The binder covered a largely polar surface of an RNase H type-1 domain-containing protein from unclassified Candidatus Omnitrophota. An aspartate and a glutamate sat near the start of one helix, with a loop carrying a tyrosine and several lysines close by, along with some asparagines and a pair of arginines.

The target sequence: MFFVRHYFSLFTFFLIHIKLTRAMKFKMYTDGGARGNPGPAAVGVLICNEDNEGLHEYAETIGEATNNIAEYRAFLAGLEQAGQLAVKLGARASETELECFLDSELVVRQLQGKYKIKNYQLQKLYDQAKTAEREFAAISYTHLRREANGMRLADQLVNHALDTAERKSRR

The starting minibinder, 67 residues long: MRRRRFRSLEEEYQYYKQAAQDYYLVGGGDPEDLRWLRRRARQLRRAARRDPDLAYRIDQLLNMLNQ

A model of the two together, with the target as the first chain:
């Protein structure tokens, strides 16, 4: 009896330790959009596990912005939300891998270092993004169209935030 | 102004897309070329209004051109 309990307790601690020290991997879908370019803008974030099951959703309005600014702001919000989620799940951002999906070819290519940045405001957001992503073990970027499942949900979060804000402003 | 004759809206899109990619890969390109590409892409967007897939791709191109 005692040896069985002791063995089981050690096995259980070993499994917990493995879970706490293993890299966590998220799929992160971010979308930023404006109504007008520039116009009223919002960001949407969906964070999923490796099997593409939703773990966390986030959205907010960001005032007036261009589409490109909104996309960078969404990515920055996603990095913040992913770091907080990793901690909530008992991991560290520094041991978390992110597979990031964005609806902006420009922003993806700039983050990959393949395209130059020719706008001062975008350069500042890019620098902030590069600083923030260093908190993670690994990060990758993929351009996905709005109709892809995770991107569609992120886009819905953006539209919902903008619709809610518009209703409030109409009183 | 660079004028070209294209066999389709798709061919015209691919030409502007390649020129935009080259502009951002090399850097230091002529701002007049960028302004010309913006005008052409806007004209193409209107011409593609009934093609949702092409319209989406042109909107991505316009975001690139309108940094």
């Amino acid at each position: 009896m005692f040896f069985v309990r002791h063995y089981f307790s050690l096995f259980t601690f070993f499994l917990i330790h493995i879970k706490l020290t293993r890299a966590m991997k998220f799929k992160m879908y971010t979308d930023g959009g404006a109504r007008g370019n520039p116009g009223p803008a919002a960001v949407g974030v969906l964070i999923c596990n490796e099997d593409n099951e939703g773990l966390h959703e986030y959205a907010e309005t960001i005032g007036e912005a261009t589409n490109n600014i909104a996309e960078y702001r969404a990515f920055l919000a996603g990095l913040e939300q992913a770091g907080q989620l990793a901690v909530k799940l008992g991991a560290r951002a520094s041991e978390t891998e992110l597979e990031c999906f964005l609806d902006s070819e420009l922003v993806v290519r700039q983050l990959q270092g393949k395209y130059k940045i020719k706008n001062y405001q975008l350069q500042k957001l890019y620098d902030q993004a590069k600083t923030a992503e260093r908190e993670f073990a690994a990060i990758s970027y993929t351009h996905l169209r709005r109709e892809a499942n995770g991107m569609r949900l992120a886009d819905q979060l953006v539209n919902h935030a903008l619709d809610t804000a518009e209703r409030k402003s109409r009183r | 102004m660079r004028r070209r004759r294209f066999r389709s809206l798709e061919e015209e899109y691919q030409y502007y897309k390649q020129a935009a990619q080259d502009y951002y890969l090399v850097g230091g390109g002529d701002p007049e070329d960028l302004r010309w590409l913006r005008r052409r892409a806007r004209q193409l967007r209107r011409a593609a209004r009934r093609d949702p897939d092409l319209a989406y791709r042109i909107d991505q191109l316009l975001n690139m051109l309108n940094q």

All the structures, gains and losses here were computed estimates, not measurements. I label target residues as such, and the rest are the binder's. Each variant was made from and compared with the best design so far, called the reference.

At the start, helix 1 used K17 for a salt bridge with target E105 and Q21 for a hydrogen bond to target Y115, while Y23, Y24 and the adjoining L25 leaned on the lysine-rich loop. Helix 3 ran from target R145 past target D103 to target N68, with M64 against target Y115.

Given Y24D and Y56D, the model expected diminished binding. Y24 had rested on target Y115 and K118, and Y56, in helix 3, had hydrogen-bonded to target D103 while lying against it and target R145. The variant could not be placed reliably. Two broad rings were gone, and D56 may have been repelled by target D103.

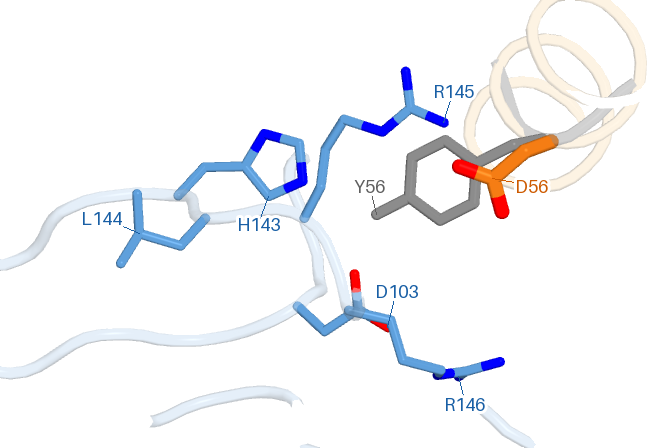
Y56D overlaid on the reference pose, with the old side chain gray, the new one orange, and target residues including D103 and R145 blue. Here and below, any dashes link polar atoms that lie close in one sampled model; the text follows the consensus of the predictions, so the two can differ.

Binding was evaluated for Y24R, D53E and Y56V, which together were predicted to hurt it. D53, in helix 3, had formed a salt bridge with target R145. No dependable pose emerged, but glutamate kept that charge, so I would suspect the loss of the same two tyrosines first.

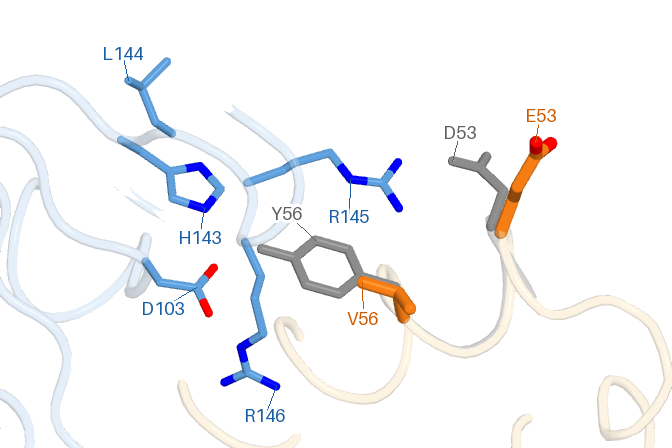
Y56V and D53E on the reference pose, near target D103, R145 and R146.

A single change was made in helix 3, Q60H, and the predicted outcome was a decline. Q60 had hydrogen-bonded to the backbone of target D103 and E105. A stiffer imidazole might not have reproduced both bonds, though the complex was too uncertain to show this.

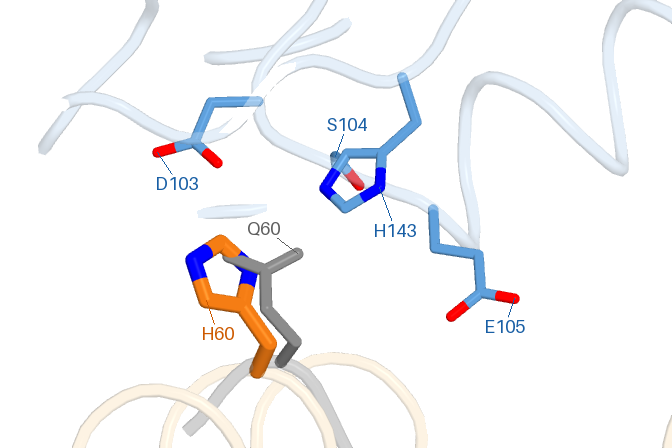
Q60H beside target D103, S104, E105 and H143.

The variant with K17H, D22R and Q60H showed a computed gain in affinity and became the reference. H17 made a hydrogen bond to target E105 in place of the salt bridge, and H60 lay against target D103, bonding to its side chain and backbone. R22, in helix 1, had no lasting target contact. Elsewhere, Q21 gained a hydrogen bond to target E105, and Y56 reached target R146. Since Q60H alone had lost ground, H17, R22 or both apparently changed the setting in which it acted.

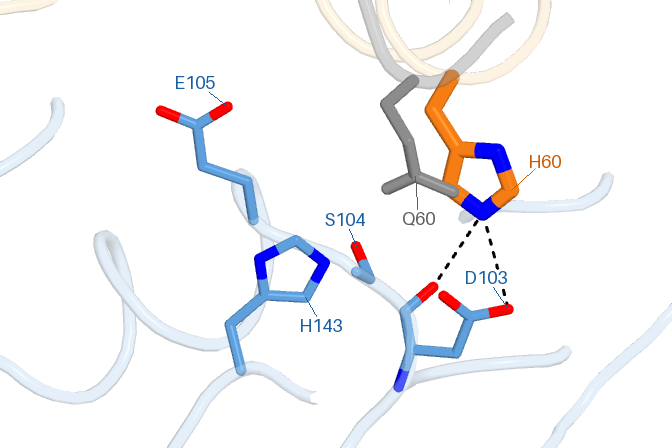
Q60H with target D103, S104, E105 and H143 around it.

Our model estimated that R57Y with Q67H diminished binding. R57, in helix 3, had sat near the like charge of target R145. The terminal Q67 had nestled among target L106, I117, K118 and L122 and bonded to the backbone of target K118 and N119. Losing that well-fitted amide plausibly outweighed any relief of repulsion, but there was no trustworthy pose, and R57Y could have been harmful too.

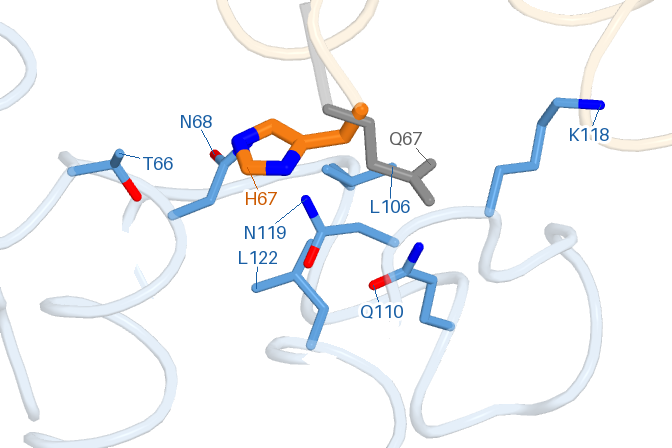
Q67H on the reference pose, among target L106, K118, N119 and L122.

When Q21M was modeled, the complex was strongly destabilized, and its geometry became uncertain. From helix 1, Q21 had hydrogen-bonded to target E105 and rested on target Y115. Methionine offered similar length but no donor for a carboxylate, suggesting that the polar tip mattered.

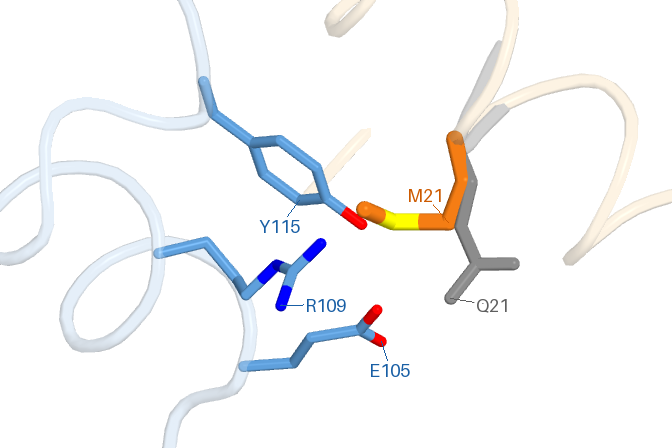
Q21M on the reference pose, facing target E105, R109 and Y115.

Given V26E, the model expected much weaker binding. V26, in the loop after helix 1, had only grazed target G113, K114 and K116. A glutamate near two lysines might have seemed attractive, yet the binder found no well-defined position. Those light contacts did not explain so large a loss.

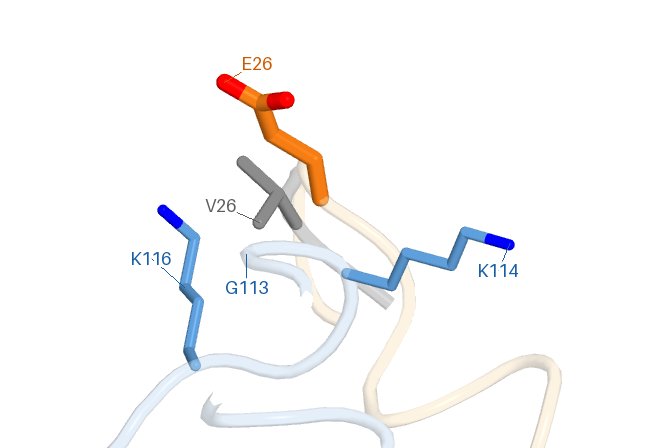
V26E near target G113, K114 and K116.

D53N and N63F were evaluated together and hurt predicted binding badly. The first removed the charge that had paired with target R145. The second put a bulky hydrophobic ring where the backbone of helix 3 had bonded to target N68. Either could have been responsible, and no reliable structure was available to tell them apart.

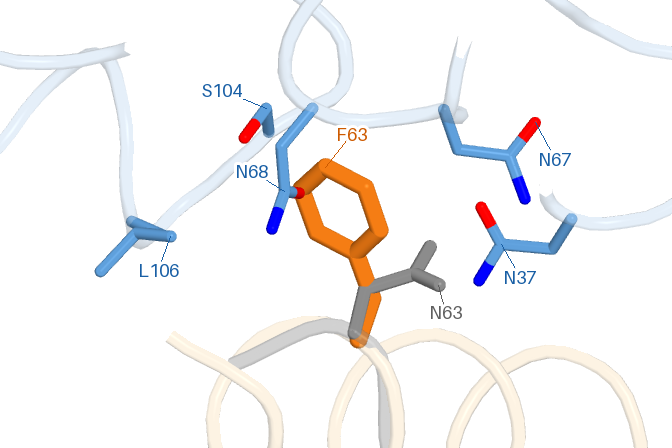
N63F on the reference pose, near target N37, N67 and N68.

The binder was changed by Y23V, and the computed outcome was a steep decline. Y23, near the end of helix 1, had lain against target K118 and bonded through its backbone to target K116. The new contacts were unresolved, but a short, branched valine would cover less of the lysine's hydrocarbon stem and suit a helix less well.

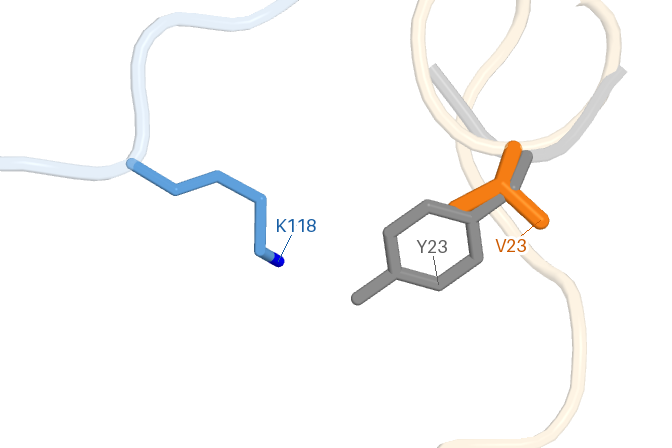
Y23V on the reference pose, beside target K118.

Variant Y23R, assessed against the target, gave a large loss in predicted affinity and no convincing pose. Arginine had the length that valine lacked, but it would have brought a positive charge toward target K118. Both results were consistent with a preference for an aromatic face against that lysine.

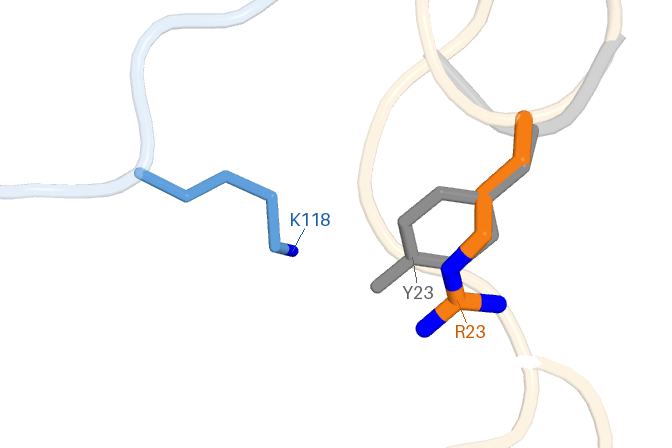
Y23R and target K118, overlaid in the reference pose.

Our model estimated that H17E with N63Y greatly diminished binding. H17 had hydrogen-bonded to target E105, so glutamate there would have set two acids face to face. N63Y again placed a large ring by the target's asparagines. With the binder's placement unclear, both remained suspects.

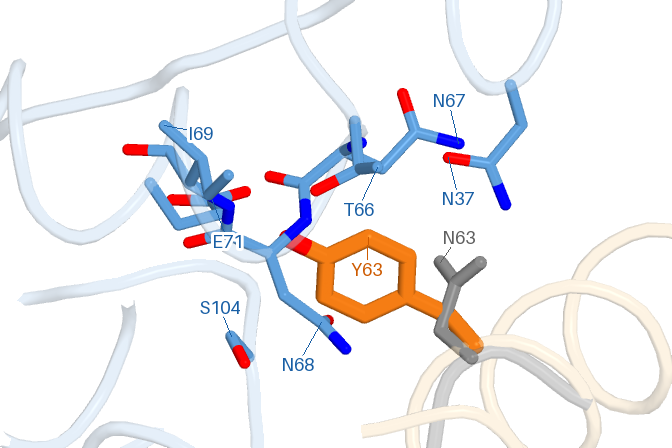
N63Y on the reference pose, near target N37, N67, N68 and E71.

When Y23M and Y24A were modeled, the complex was severely destabilized and had no clear arrangement. Both rings had touched target K118, and Y24 had also covered target Y115. Alanine could in principle have kept the backbone bond from position 24 to target K116, so lost side-chain packing seemed the likelier cause.

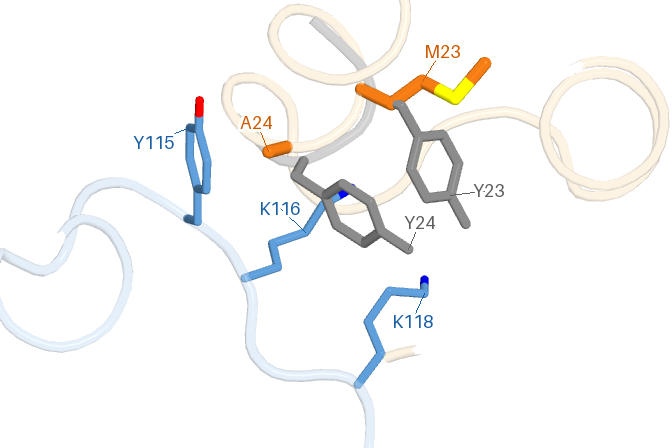
Y24A and Y23M on the reference pose, against target Y115, K116 and K118.

Given Q21I and Y23M, the model expected far poorer binding. Isoleucine could not replace the hydrogen bond from Q21 to target E105, and methionine offered target K118 a flexible chain in place of a flat ring. No credible pose supported either explanation, though both agreed with the earlier replacements at these positions.

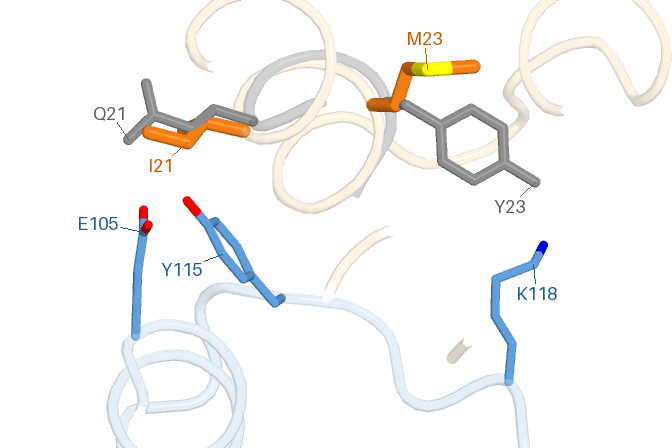
Q21I and Y23M on the reference pose, with target E105, Y115 and K118.

Binding was evaluated for Y23A with N63S, and the prediction was much worse, leaving the interface undefined. Alanine removed most of the surface that had met target K118. Serine kept position 63 small and polar, and the bond to target N68 had come from the backbone, so Y23A looked the more probable cause, although it was not tested alone.

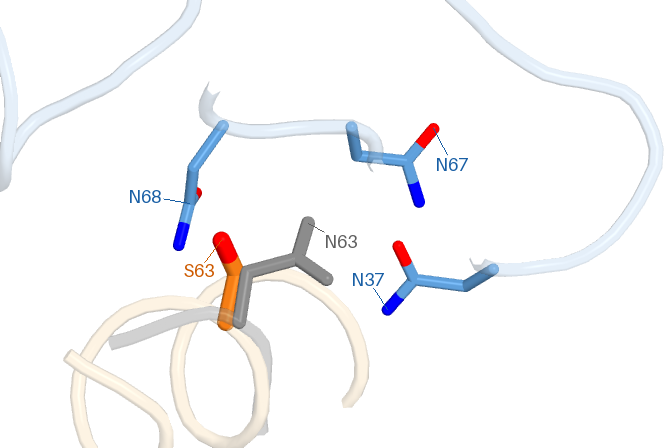
N63S on the reference pose, beside target N37, N67 and N68.

One change was made in the loop after helix 1, L25R, and the predicted outcome was a large improvement, making this the reference. L25 had rested on target Y115, whereas R25 merely brushed target K114, Y115 and K116. Its own contacts therefore did not explain the gain. In this design, however, neighboring V26 lay against those same residues and formed a backbone-to-backbone bond with target K114, so the loop may have settled into a better position.

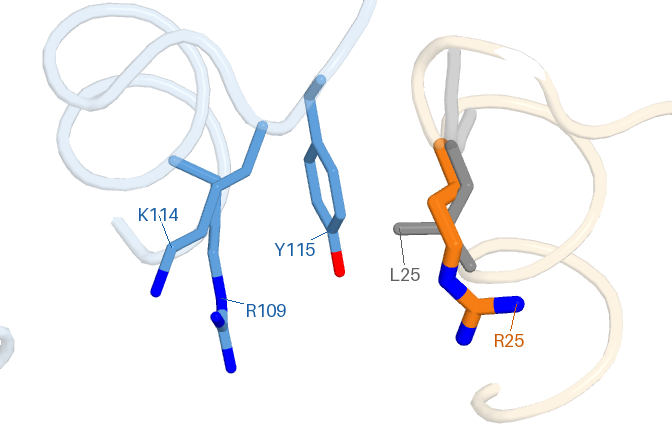
L25R near target R109, K114 and Y115.

Variant V26G came out with a loss in computed affinity. Glycine retained neither valine's packing nor its backbone bond to target K114. The backbone of G27 picked up a hydrogen bond to target K118, but that of Y23 lost its bond to target K116. Valine probably both supplied a small hydrophobic surface and restrained an already glycine-rich loop.

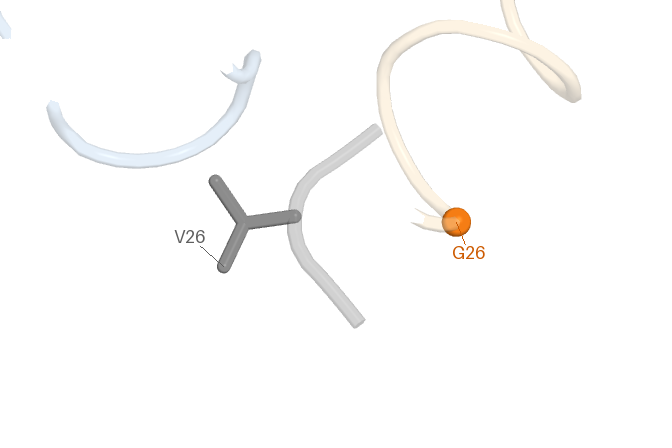
V26G with the old binder laid onto the new pose, and no target residue near enough to draw.

Our model estimated that Y24N with N63D greatly boosted binding, and both were carried into the reference. N24 kept the contact with target Y115 and the backbone bond to target K116 but released target K118, which now formed a salt bridge with D30. D63 kept the hydrogen bonds that N63 had by then made to target N37 and N68, while trading contact with target N67 for packing against target N68. Q67 gained a bond to the backbone of target K116 and lost one to that of target N119, and Q21 lost a bond to target Y115. The smaller residue at 24 may have made room for the new ion pair, but neither replacement could be credited separately.

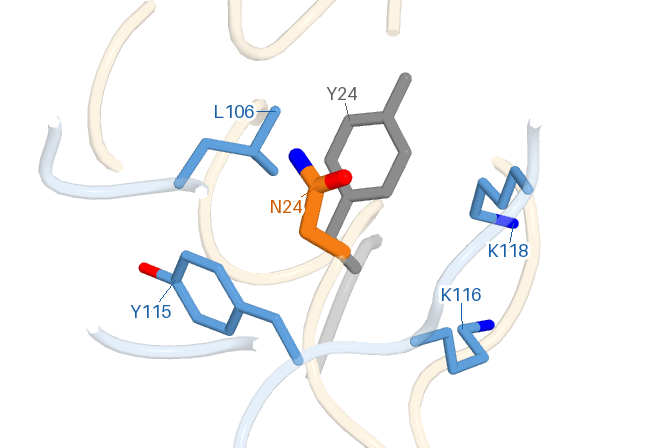
Y24N among target L106, Y115, K116 and K118.

When R57I was modeled, the complex was sharply destabilized, with no reliable pose. The only notable target neighbor of R57 had been the similarly charged R145, so the contacts did not account for this. Arginine may have supported the binder's own helix or polar surface in a way that neither isoleucine nor the earlier tyrosine could.

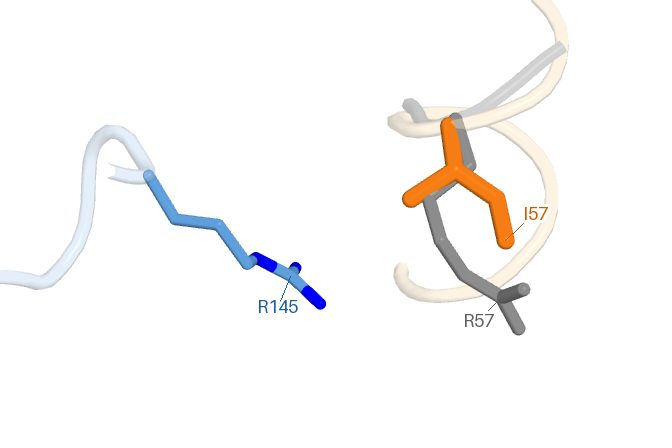
R57I on the reference pose, next to target R145.

Given R25D, H60Q and D63Y, the model expected greatly reduced binding and could not settle on a placement. The variant reversed the charge beside the target's lysine-rich loop, removed the imidazole lying on target D103, and put a ring where aspartate had bonded to target N37. Any of the three could have contributed.

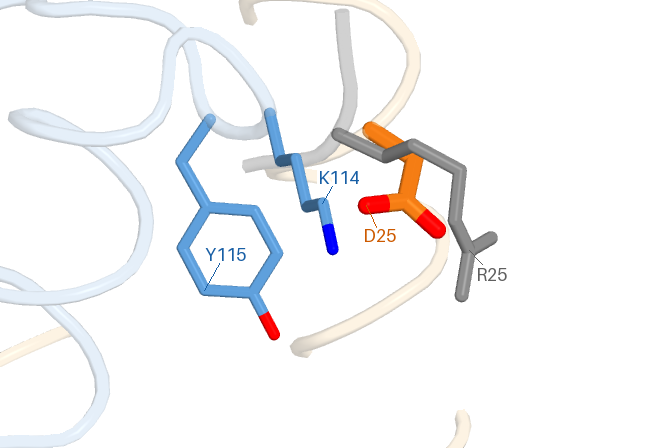
R25D on the reference pose, near target K114 and Y115.

The best design overall carried K17H, D22R, Y24N, L25R, Q60H and N63D. It was predicted to bind far better than the start, with a confidently modeled interface.

Its sequence: MRRRRFRSLEEEYQYYHQAAQRYNRVGGGDPEDLRWLRRRARQLRRAARRDPDLAYRIDHLLDMLNQ

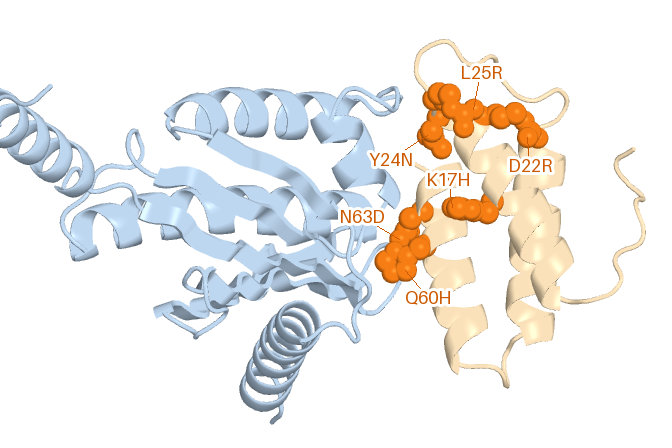
The whole final complex, with the target pale blue, the binder pale orange, and side chains that differ from the start as orange spheres.

For this target, the predictions favored hydrogen-bond donors facing the acidic patch: H17 and Q21 toward target E105, and Y56 and H60 against target D103, with H60 succeeding only alongside H17 and R22. Along the lysine-rich loop, they favored an aromatic Y23, arginine at 25, a compact V26 and backbone pairing with target K114 and K116, supported by M64 on target Y115 and the amide of Q67. Acids had specific partners, D30 with target K118 and D53 with target R145. The small polar N24 and D63 were favored as a pair.

The predictions went against hydrophobic replacements at 21, removing the ring at 23, and glutamate or glycine at 26. Variants with a ring at 63, an acid at 17 or no tyrosine at 56 also fared worse, though always in combination with other replacements. Simple charge matching was an unreliable guide, since the model preferred arginine at both 25 and 57 despite the positive target residues nearby.